# Editing an antibody Fv against a Paenibacillus spore protein

The target is the H-type small acid-soluble spore protein from Paenibacillus: MEAYRAKEIAESPDMITVSYFGVPVFIERVNVEAGTARIHPIDSPEEEQTVPVDVLNEEFNNDSELPFL

The starting Fv (each chain numbered sequentially; H: marks heavy, L: light, and no prefix the target): VH: EVQLVQSGAEVKKPGESLKISCKGSGYSFTTHWIGWVRQMPGKGLEWMGIIITSISNTRYSPSFQGQVTISADKSITTAYLQWSSLKASDTAMYYCARVGIFPSPRAVDLWGQGTLVTVSS VL: DIVMTQTPLSSPVTLGQPASISCRSSQSLEYLLGINYLSWLQQRPGQPPRLLIYEASNRASGVPDRFSGSGAGTDFTLKISRVEAEDVGVYYCMQTAHNPATFGGGTKVEIK

The predicted pose of the binder on its target:
Amino acid sequence: MEAYRAKEIAESPDMITVSYFGVPVFIERVNVEAGTARIHPIDSPEEEQTVPVDVLNEEFNNDSELPFL
Amino acid sequence: EVQLVQSGAEVKKPGESLKISCKGSGYSFTTHWIGWVRQMPGKGLEWMGIIITSISNTRYSPSFQGQVTISADKSITTAYLQWSSLKASDTAMYYCARVGIFPSPRAVDLWGQGTLVTVSS
Amino acid sequence: DIVMTQTPLSSPVTLGQPASISCRSSQSLEYLLGINYLSWLQQRPGQPPRLLIYEASNRASGVPDRFSGSGAGTDFTLKISRVEAEDVGVYYCMQTAHNPATFGGGTKVEIK
């Protein structure tokens, strides 16, 4: 997704989940200049990491775009 | 301890149904994928498909599409592989495998002990 | 499907000598984040597979440093610098860059 959109999601008062390779995650914060986001899985907050915003999707689905599988 | 524990060996006849299980423990089940791998006697490894356990979304290798069903019950951290009607050619060892997605989805990092399925008259 | 071609099919090796296993893919395994999505697995006799190497060159936890992986794109190599008795088994390469995941045909390492 676009860095601006990821930042908008991260700053939302609602806890909006996004897809990271099909796994639901929360975006904690976004570095728009670097094009990166700090994320963690909804079920494992301790598994926090920084990823490119390009690997995050608002849609949980599907198939044809997942690299592994 | 982080592990995948599979259900025990099965001896079946052609035409019978079967559901084998793979229980994950010691880790967050919904932050990983579970795949299934077939190894026919004396043969190599074949990827059957996976389930994204968090959303129960499945993907099958083309040769297994319509031949098996992959499912999961995340309330008991268990994935399943099932056949509606077994054939003699389904005789094989079946492994479940955990796909690590952190820091990226790039390796199978944990394997179950295997479930031997024997289908004969 | 991506075809993974392993050579040799069998590698009889004298204890303490090196072994080298090649894996070639029908398409590049470089994908998201510039990563080569190639793993090496070991299957000892009567045991499930075990991860040795991921991302072409990273050793998995608990894997001895006599195992090393190299390569990029379509050509990859697993090396065992000094083969030990416990290294007997079948070695598989596995690609996960393209759907569906596919394995090489396996290379049997045995002591001569």

All structures and outcomes here are computed; none was measured in a laboratory.

## H:p.Ser54Ala and H:p.Pro103Lys

What comes of removing a hydroxyl in CDR-H2 and adding a positive charge in CDR-H3?

The variant ranks level with the starting design, which remains the incumbent. H:Ala54 only grazes Pro24, where serine rested, and H:Lys103 loses proline's backbone hydrogen bond to Gln49. New contacts with Phe68 elsewhere may compensate.

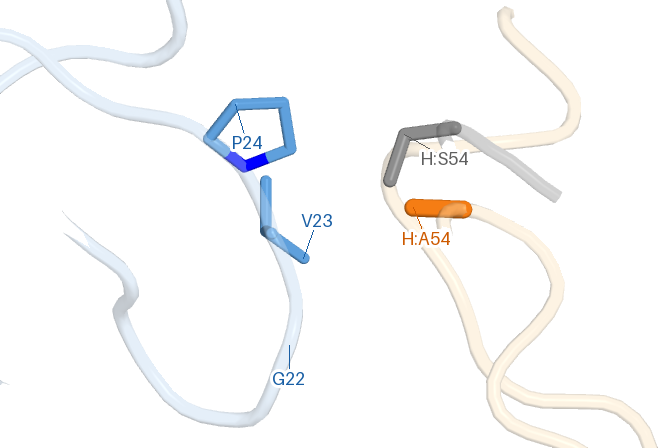
H:p.Ser54Ala, with the old side chain gray, the new one orange, and target Gly22, Val23 and Pro24 blue. Dashes in these pictures mark polar contacts in a single prediction; a bond that most other predictions lack is treated as absent in the text.

## H:p.Pro103Phe and H:p.Pro105Arg

How does CDR-H3 fare with larger residues replacing both prolines?

The calculation has no real preference, so the incumbent stays. H:Phe103 lies against Glu47, and the backbone bond to Gln49 passes to H:Phe102. H:Arg105 meets Gln49 where proline met Phe21. Contacts seem mostly to be exchanged.

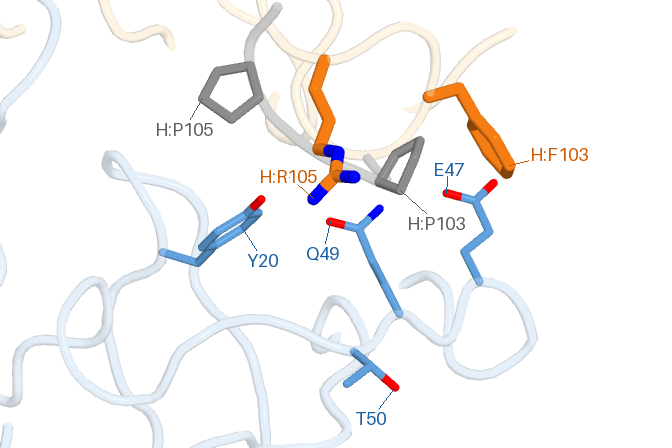
H:p.Pro105Arg and H:p.Pro103Phe with target Tyr20, Glu47, Gln49 and Thr50, the old binder superimposed on the new pose.

## L:p.Leu32Asn and L:p.Asn99Met

What if a CDR-L1 position turns polar while one in CDR-L3 turns nonpolar?

The pair is expected to hurt and is dropped. L:Leu32 covered Phe21, and L:Asn99 hydrogen-bonded to the Leu69 backbone. Asparagine is less suited to covering a ring, and methionine's side chain cannot donate that bond. The variant cannot be placed reliably, however, so both explanations are tentative.

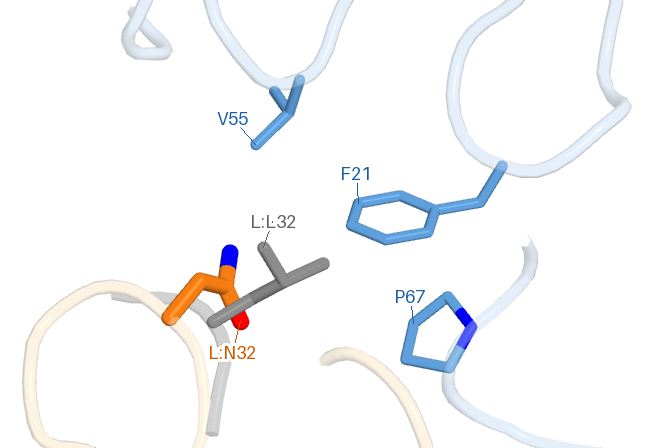
L:p.Leu32Asn with target Phe21, Val55 and Pro67, the variant superimposed on the earlier pose.

## L:p.Ala101Ser

Does adding a hydroxyl in CDR-L3 matter?

This variant ranks higher and becomes the incumbent. Alanine had no lasting target contact, and L:Ser101 merely brushes Leu69, while H:Pro103 loses its bond to Gln49. These contacts do not explain the gain.

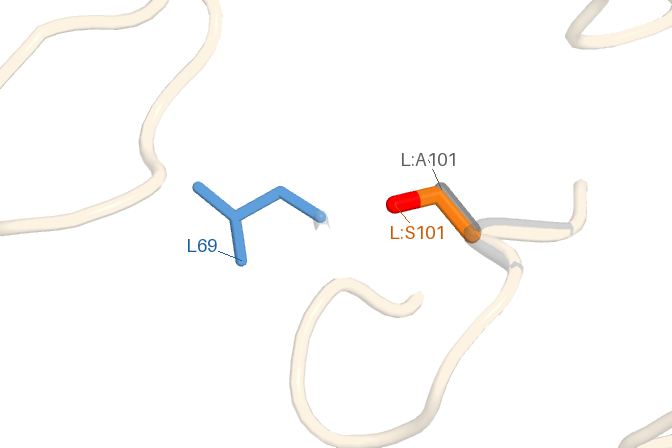
L:p.Ala101Ser with target Leu69, the old binder superimposed on the new pose.

## H:p.Thr30Ala

What does trimming this CDR-H1 threonine do?

The ranking hardly moves, and threonine stays. In the incumbent it only skims Val23 and Pro24, and alanine still skims Pro24, suggesting a peripheral position. H:Arg59 loses a hydrogen bond to the Asp63 backbone without evident cost.

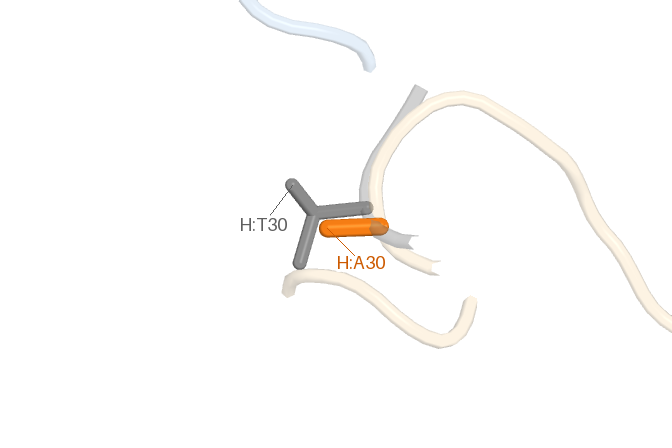
H:p.Thr30Ala, with no target residue near enough to draw.

## H:p.Ile50Asp and H:p.Ile55His

How do polar side chains compare with two CDR-H2 isoleucines?

The calculation disfavors them, and the incumbent holds. H:Ile50 rested on Phe68, while H:Ile55 lightly touched Phe60, Asn61 and Leu66. Burying aspartate beside Phe68 could be costly, but the variant has no trustworthy pose, and neither edit is tested alone.

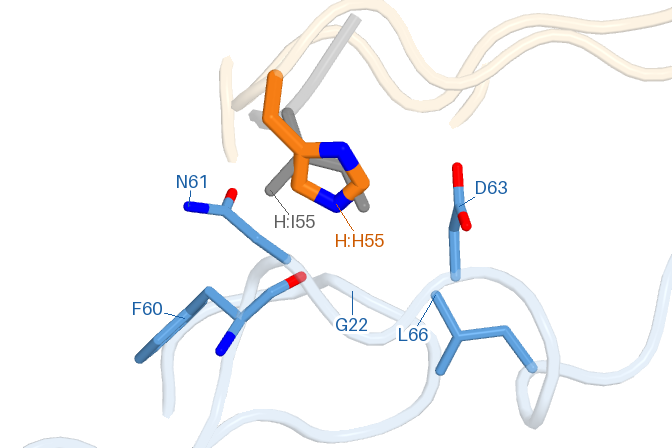
H:p.Ile55His with target Gly22, Phe60, Asn61, Asp63 and Leu66, the variant superimposed on the earlier pose.

## H:p.Thr31Asn and H:p.Arg106Phe

What follows from an amide in CDR-H1 and an aromatic ring in CDR-H3?

Together they are expected to help, and both are carried forward. H:Asn31 keeps threonine's contact with Pro41, adds Val23 and hydrogen-bonds to Asp43. Where arginine lay against Leu69, H:Phe106 meets Phe21 and Phe68, plausibly a better match for this nonpolar patch. H:Phe102 also reaches Val23, and H:Pro103 regains its bond to Gln49. The credit cannot be divided between the edits.

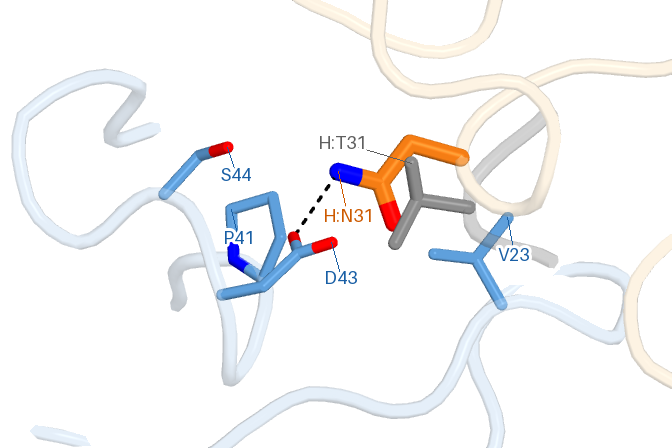
H:p.Thr31Asn with target Val23, Pro41, Asp43 and Ser44.

## H:p.Ile55Arg and L:p.Leu33Ile

What about arginine in CDR-H2 alongside a leucine isomer in CDR-L1?

The variant ranks far lower and is discarded. H:Arg55 retains isoleucine's contact with Phe60, hydrogen-bonds to Ser19 and the Phe60 backbone, and forms a salt bridge with Asp63. L:Ile33 still meets Pro52, but neighboring L:Leu32 leaves Phe21. Perhaps the new polar bonds cannot repay that loss and the cost of stripping water from arginine.

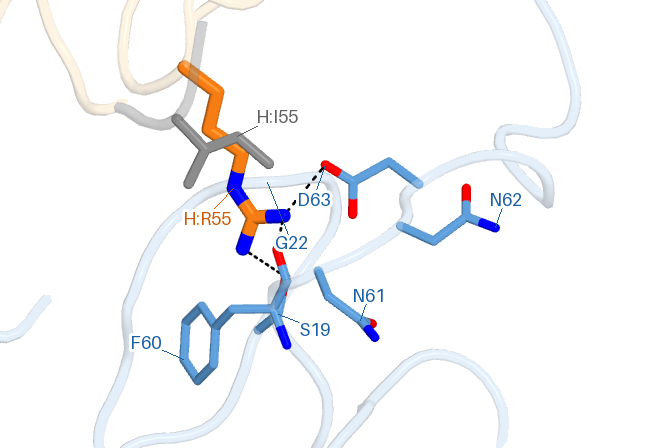
H:p.Ile55Arg with target Ser19, Gly22, Phe60, Asn61, Asn62 and Asp63.

## H:p.Ser28Thr and H:p.Ile52Phe

How does extra bulk in CDR-H1 and CDR-H2 affect the design?

It is disfavored, so neither edit is kept. H:Thr28 loses serine's hydrogen bond to Asp43. H:Phe52 keeps Leu66 but trades Gly22 for Pro67, and both H:Asn31 and H:Phe102 lose Val23. The larger side chains may shift how the heavy chain sits.

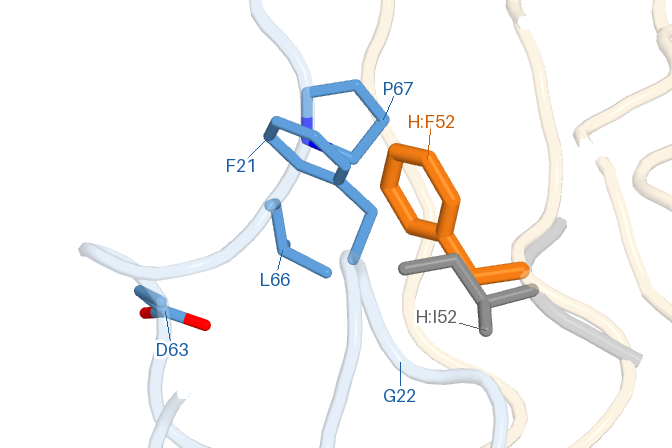
H:p.Ile52Phe with target Phe21, Gly22, Asp63, Leu66 and Pro67.

## H:p.Ile52Leu

And if that CDR-H2 residue keeps its size but moves its branch?

Leucine ranks lower, leaving the incumbent in place. Isoleucine fitted against Gly22 and Leu66, whereas leucine only grazes them and Phe21, and H:Phe102 loses Val23. Since both are hydrophobic, shape probably matters here.

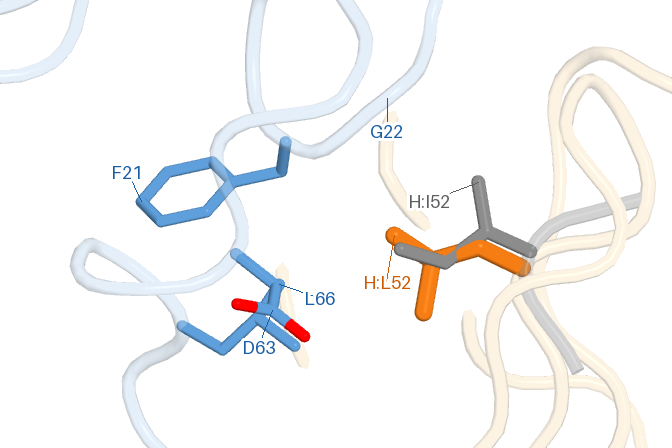
H:p.Ile52Leu with target Phe21, Gly22, Asp63 and Leu66.

## H:p.Pro103Ile and L:p.Thr96Ile

What happens when CDR-H3 and CDR-L3 each receive an isoleucine?

The calculation favors this variant, making it the incumbent. H:Ile103 leans on Glu47, presumably along its carbon stem, while the backbone bonds from H:Pro103 and H:Ile101 to Gln49 disappear. L:Ile96 brushes Leu69 instead of Phe68. Elsewhere, H:Phe102 gains His40 and L:Leu32 gains Tyr20. Broader packing may outweigh the lost bonds, though either edit could be responsible.

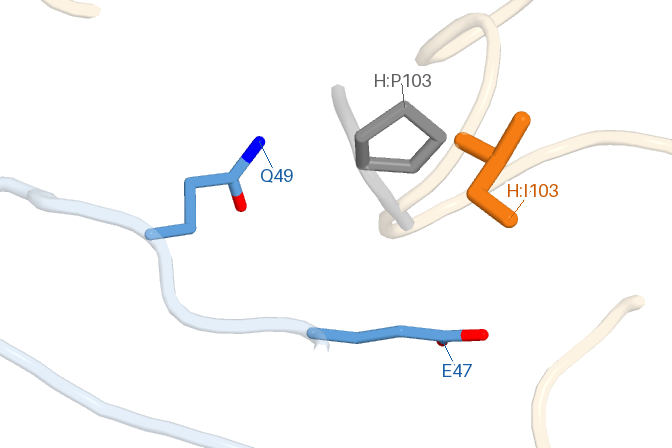
H:p.Pro103Ile with target Edit-adjacent residues Glu47 and Gln49.

## H:p.Asn31Glu and L:p.Leu32Ile

Where do an acid in CDR-H1 and altered branching in CDR-L1 lead?

They are expected to hurt greatly and are rejected. H:Glu31 hydrogen-bonds to Ser44 but puts negative charge beside Asp43, which loses its bonds to both H:Asn31 and H:Ser28. Repulsion is a likely contributor. L:Ile32 also exchanges Tyr20 for Phe68 and may share the blame.

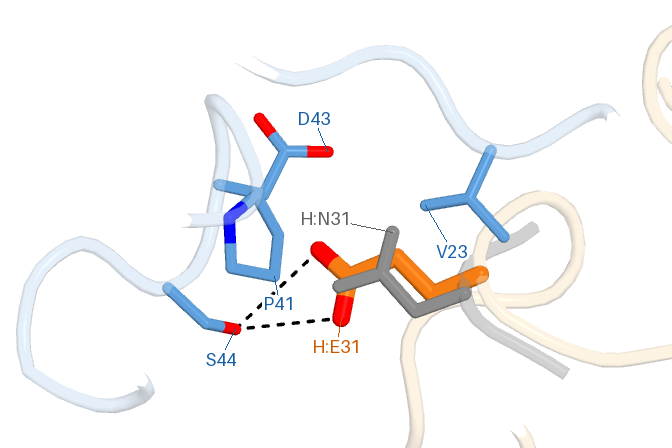
H:p.Asn31Glu with target Val23, Pro41, Asp43 and Ser44.

## H:p.Ile52Leu and H:p.Pro105Ile

How does the CDR-H2 leucine fare when paired with another CDR-H3 isoleucine?

This combination ranks far below the incumbent, which stays. H:Leu52 again loosens the fit at Gly22 and Leu66. H:Ile105, like proline, makes only glancing contact. Elsewhere, contacts with His40 and Glu47 vanish, and L:Tyr31 loses Phe21 while gaining Pro67. The incumbent has changed since leucine was tried alone, so the steeper fall cannot be assigned to H:Ile105.

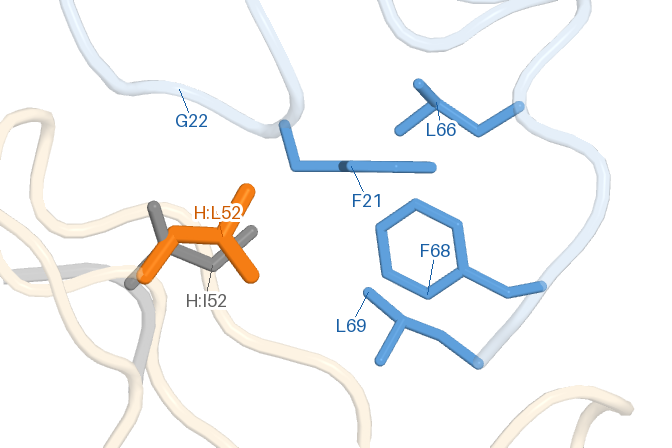
H:p.Ile52Leu with target Phe21, Gly22, Leu66, Phe68 and Leu69.

## H:p.Phe106His

What is the effect of exchanging one CDR-H3 ring for another?

Histidine is strongly disfavored, and phenylalanine stays. H:His106 still meets Phe21, with Phe68 replacing Leu69. However, L:Tyr31 loses Phe21, and L:Leu32 loses Tyr20 and Pro52. The smaller, more polar ring probably suits this hydrophobic patch less well and may unsettle light-chain packing.

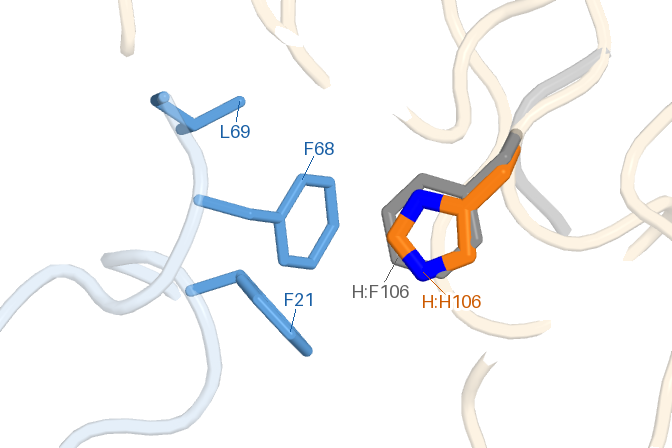
H:p.Phe106His with target Phe21, Phe68 and Leu69.

## H:p.Asn57Asp and H:p.Pro105Arg

What results from a negative charge in CDR-H2 and a positive one in CDR-H3?

The variant ranks lower and is set aside. H:Asp57 grazes Asn62 rather than Asp63 and Ser64. H:Arg105 settles against Gln49 and hydrogen-bonds to the Thr50 backbone. Despite other gains, H:Phe102 loses His40, H:Ile103 loses Glu47 and L:Tyr31 loses Phe21. Aspartate may be unwelcome near Asp63, or the loop may shift; the same arginine appeared earlier in a neutral pair, so the cause is unresolved.

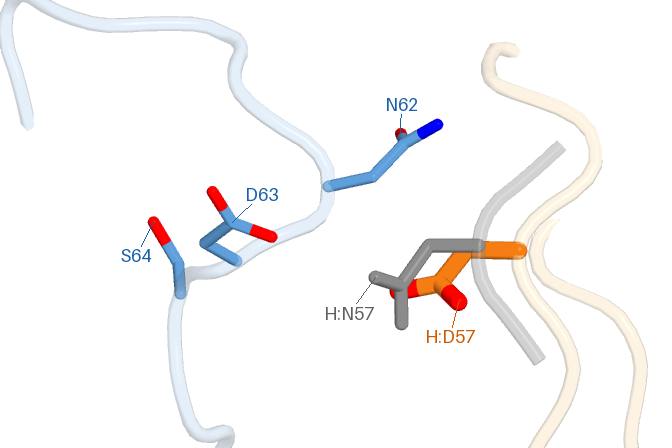
H:p.Asn57Asp with target Asn62, Asp63 and Ser64.

## H:p.Ser54Gly and H:p.Ile55Tyr

What if one CDR-H2 residue shrinks while its neighbor grows?

The result is roughly a tie, and the incumbent remains. Glycine gives up serine's hydrogen bond to the Gly22 backbone, while H:Tyr55 keeps Phe60 and extends over Gly22. The changes may offset each other.

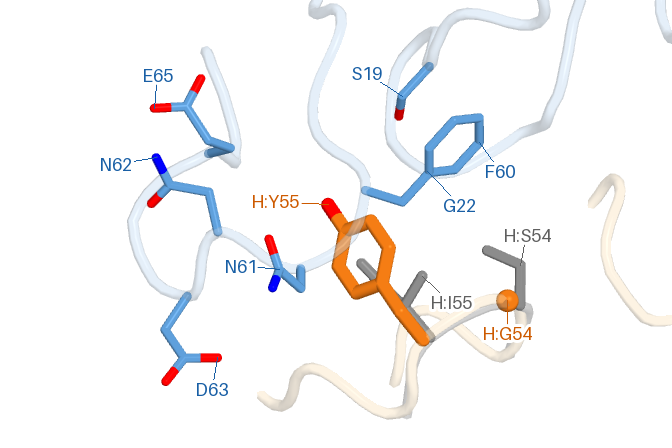
H:p.Ile55Tyr and H:p.Ser54Gly with target Ser19, Gly22, Phe60, Asn61, Asn62, Asp63 and Glu65.

## H:p.Thr31Asn, H:p.Pro103Ile, H:p.Arg106Phe, L:p.Thr96Ile and L:p.Ala101Ser

The best design overall carries these edits and ranks far above the start, with moderate confidence in its predicted interface.

Its sequence is: VH: EVQLVQSGAEVKKPGESLKISCKGSGYSFTNHWIGWVRQMPGKGLEWMGIIITSISNTRYSPSFQGQVTISADKSITTAYLQWSSLKASDTAMYYCARVGIFISPFAVDLWGQGTLVTVSS VL: DIVMTQTPLSSPVTLGQPASISCRSSQSLEYLLGINYLSWLQQRPGQPPRLLIYEASNRASGVPDRFSGSGAGTDFTLKISRVEAEDVGVYYCMQIAHNPSTFGGGTKVEIK

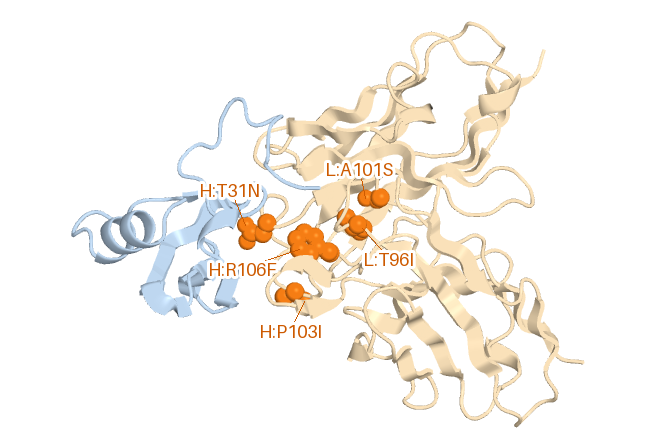
The whole final complex, with the target pale blue, the binder pale orange and side chains that differ from the start as orange spheres.

The predictions favor hydrophobic cover for target Phe21 and the nearby Phe68 and Leu69. H:Trp33, H:Phe106, L:Tyr31 and L:Leu32 surround Phe21, and H:Phe106 is strongly preferred to histidine. H:Ile101 and H:Phe102 cover Tyr20 and Val23, with the latter reaching Ile39, His40 and Pro41. These two, H:Trp33 and L:Tyr31 were never edited, so their importance is inferred from contacts.

The calculation also prefers β-branched H:Ile52 against Gly22 and Leu66 and, for unclear reasons, L:Ser101. Paired edits point toward small, neutral hydrogen-bond donors facing Asp43, as in H:Ser28 and H:Asn31, and toward H:Ile103 together with L:Ile96.

The predictions argue against reshaping H:Ile52 or making H:Phe106 polar and, less certainly, against placing acids beside Asp43 or Phe68. Extra hydrogen bonds and salt bridges are no assurance of better predicted binding when packing around Phe21 is lost.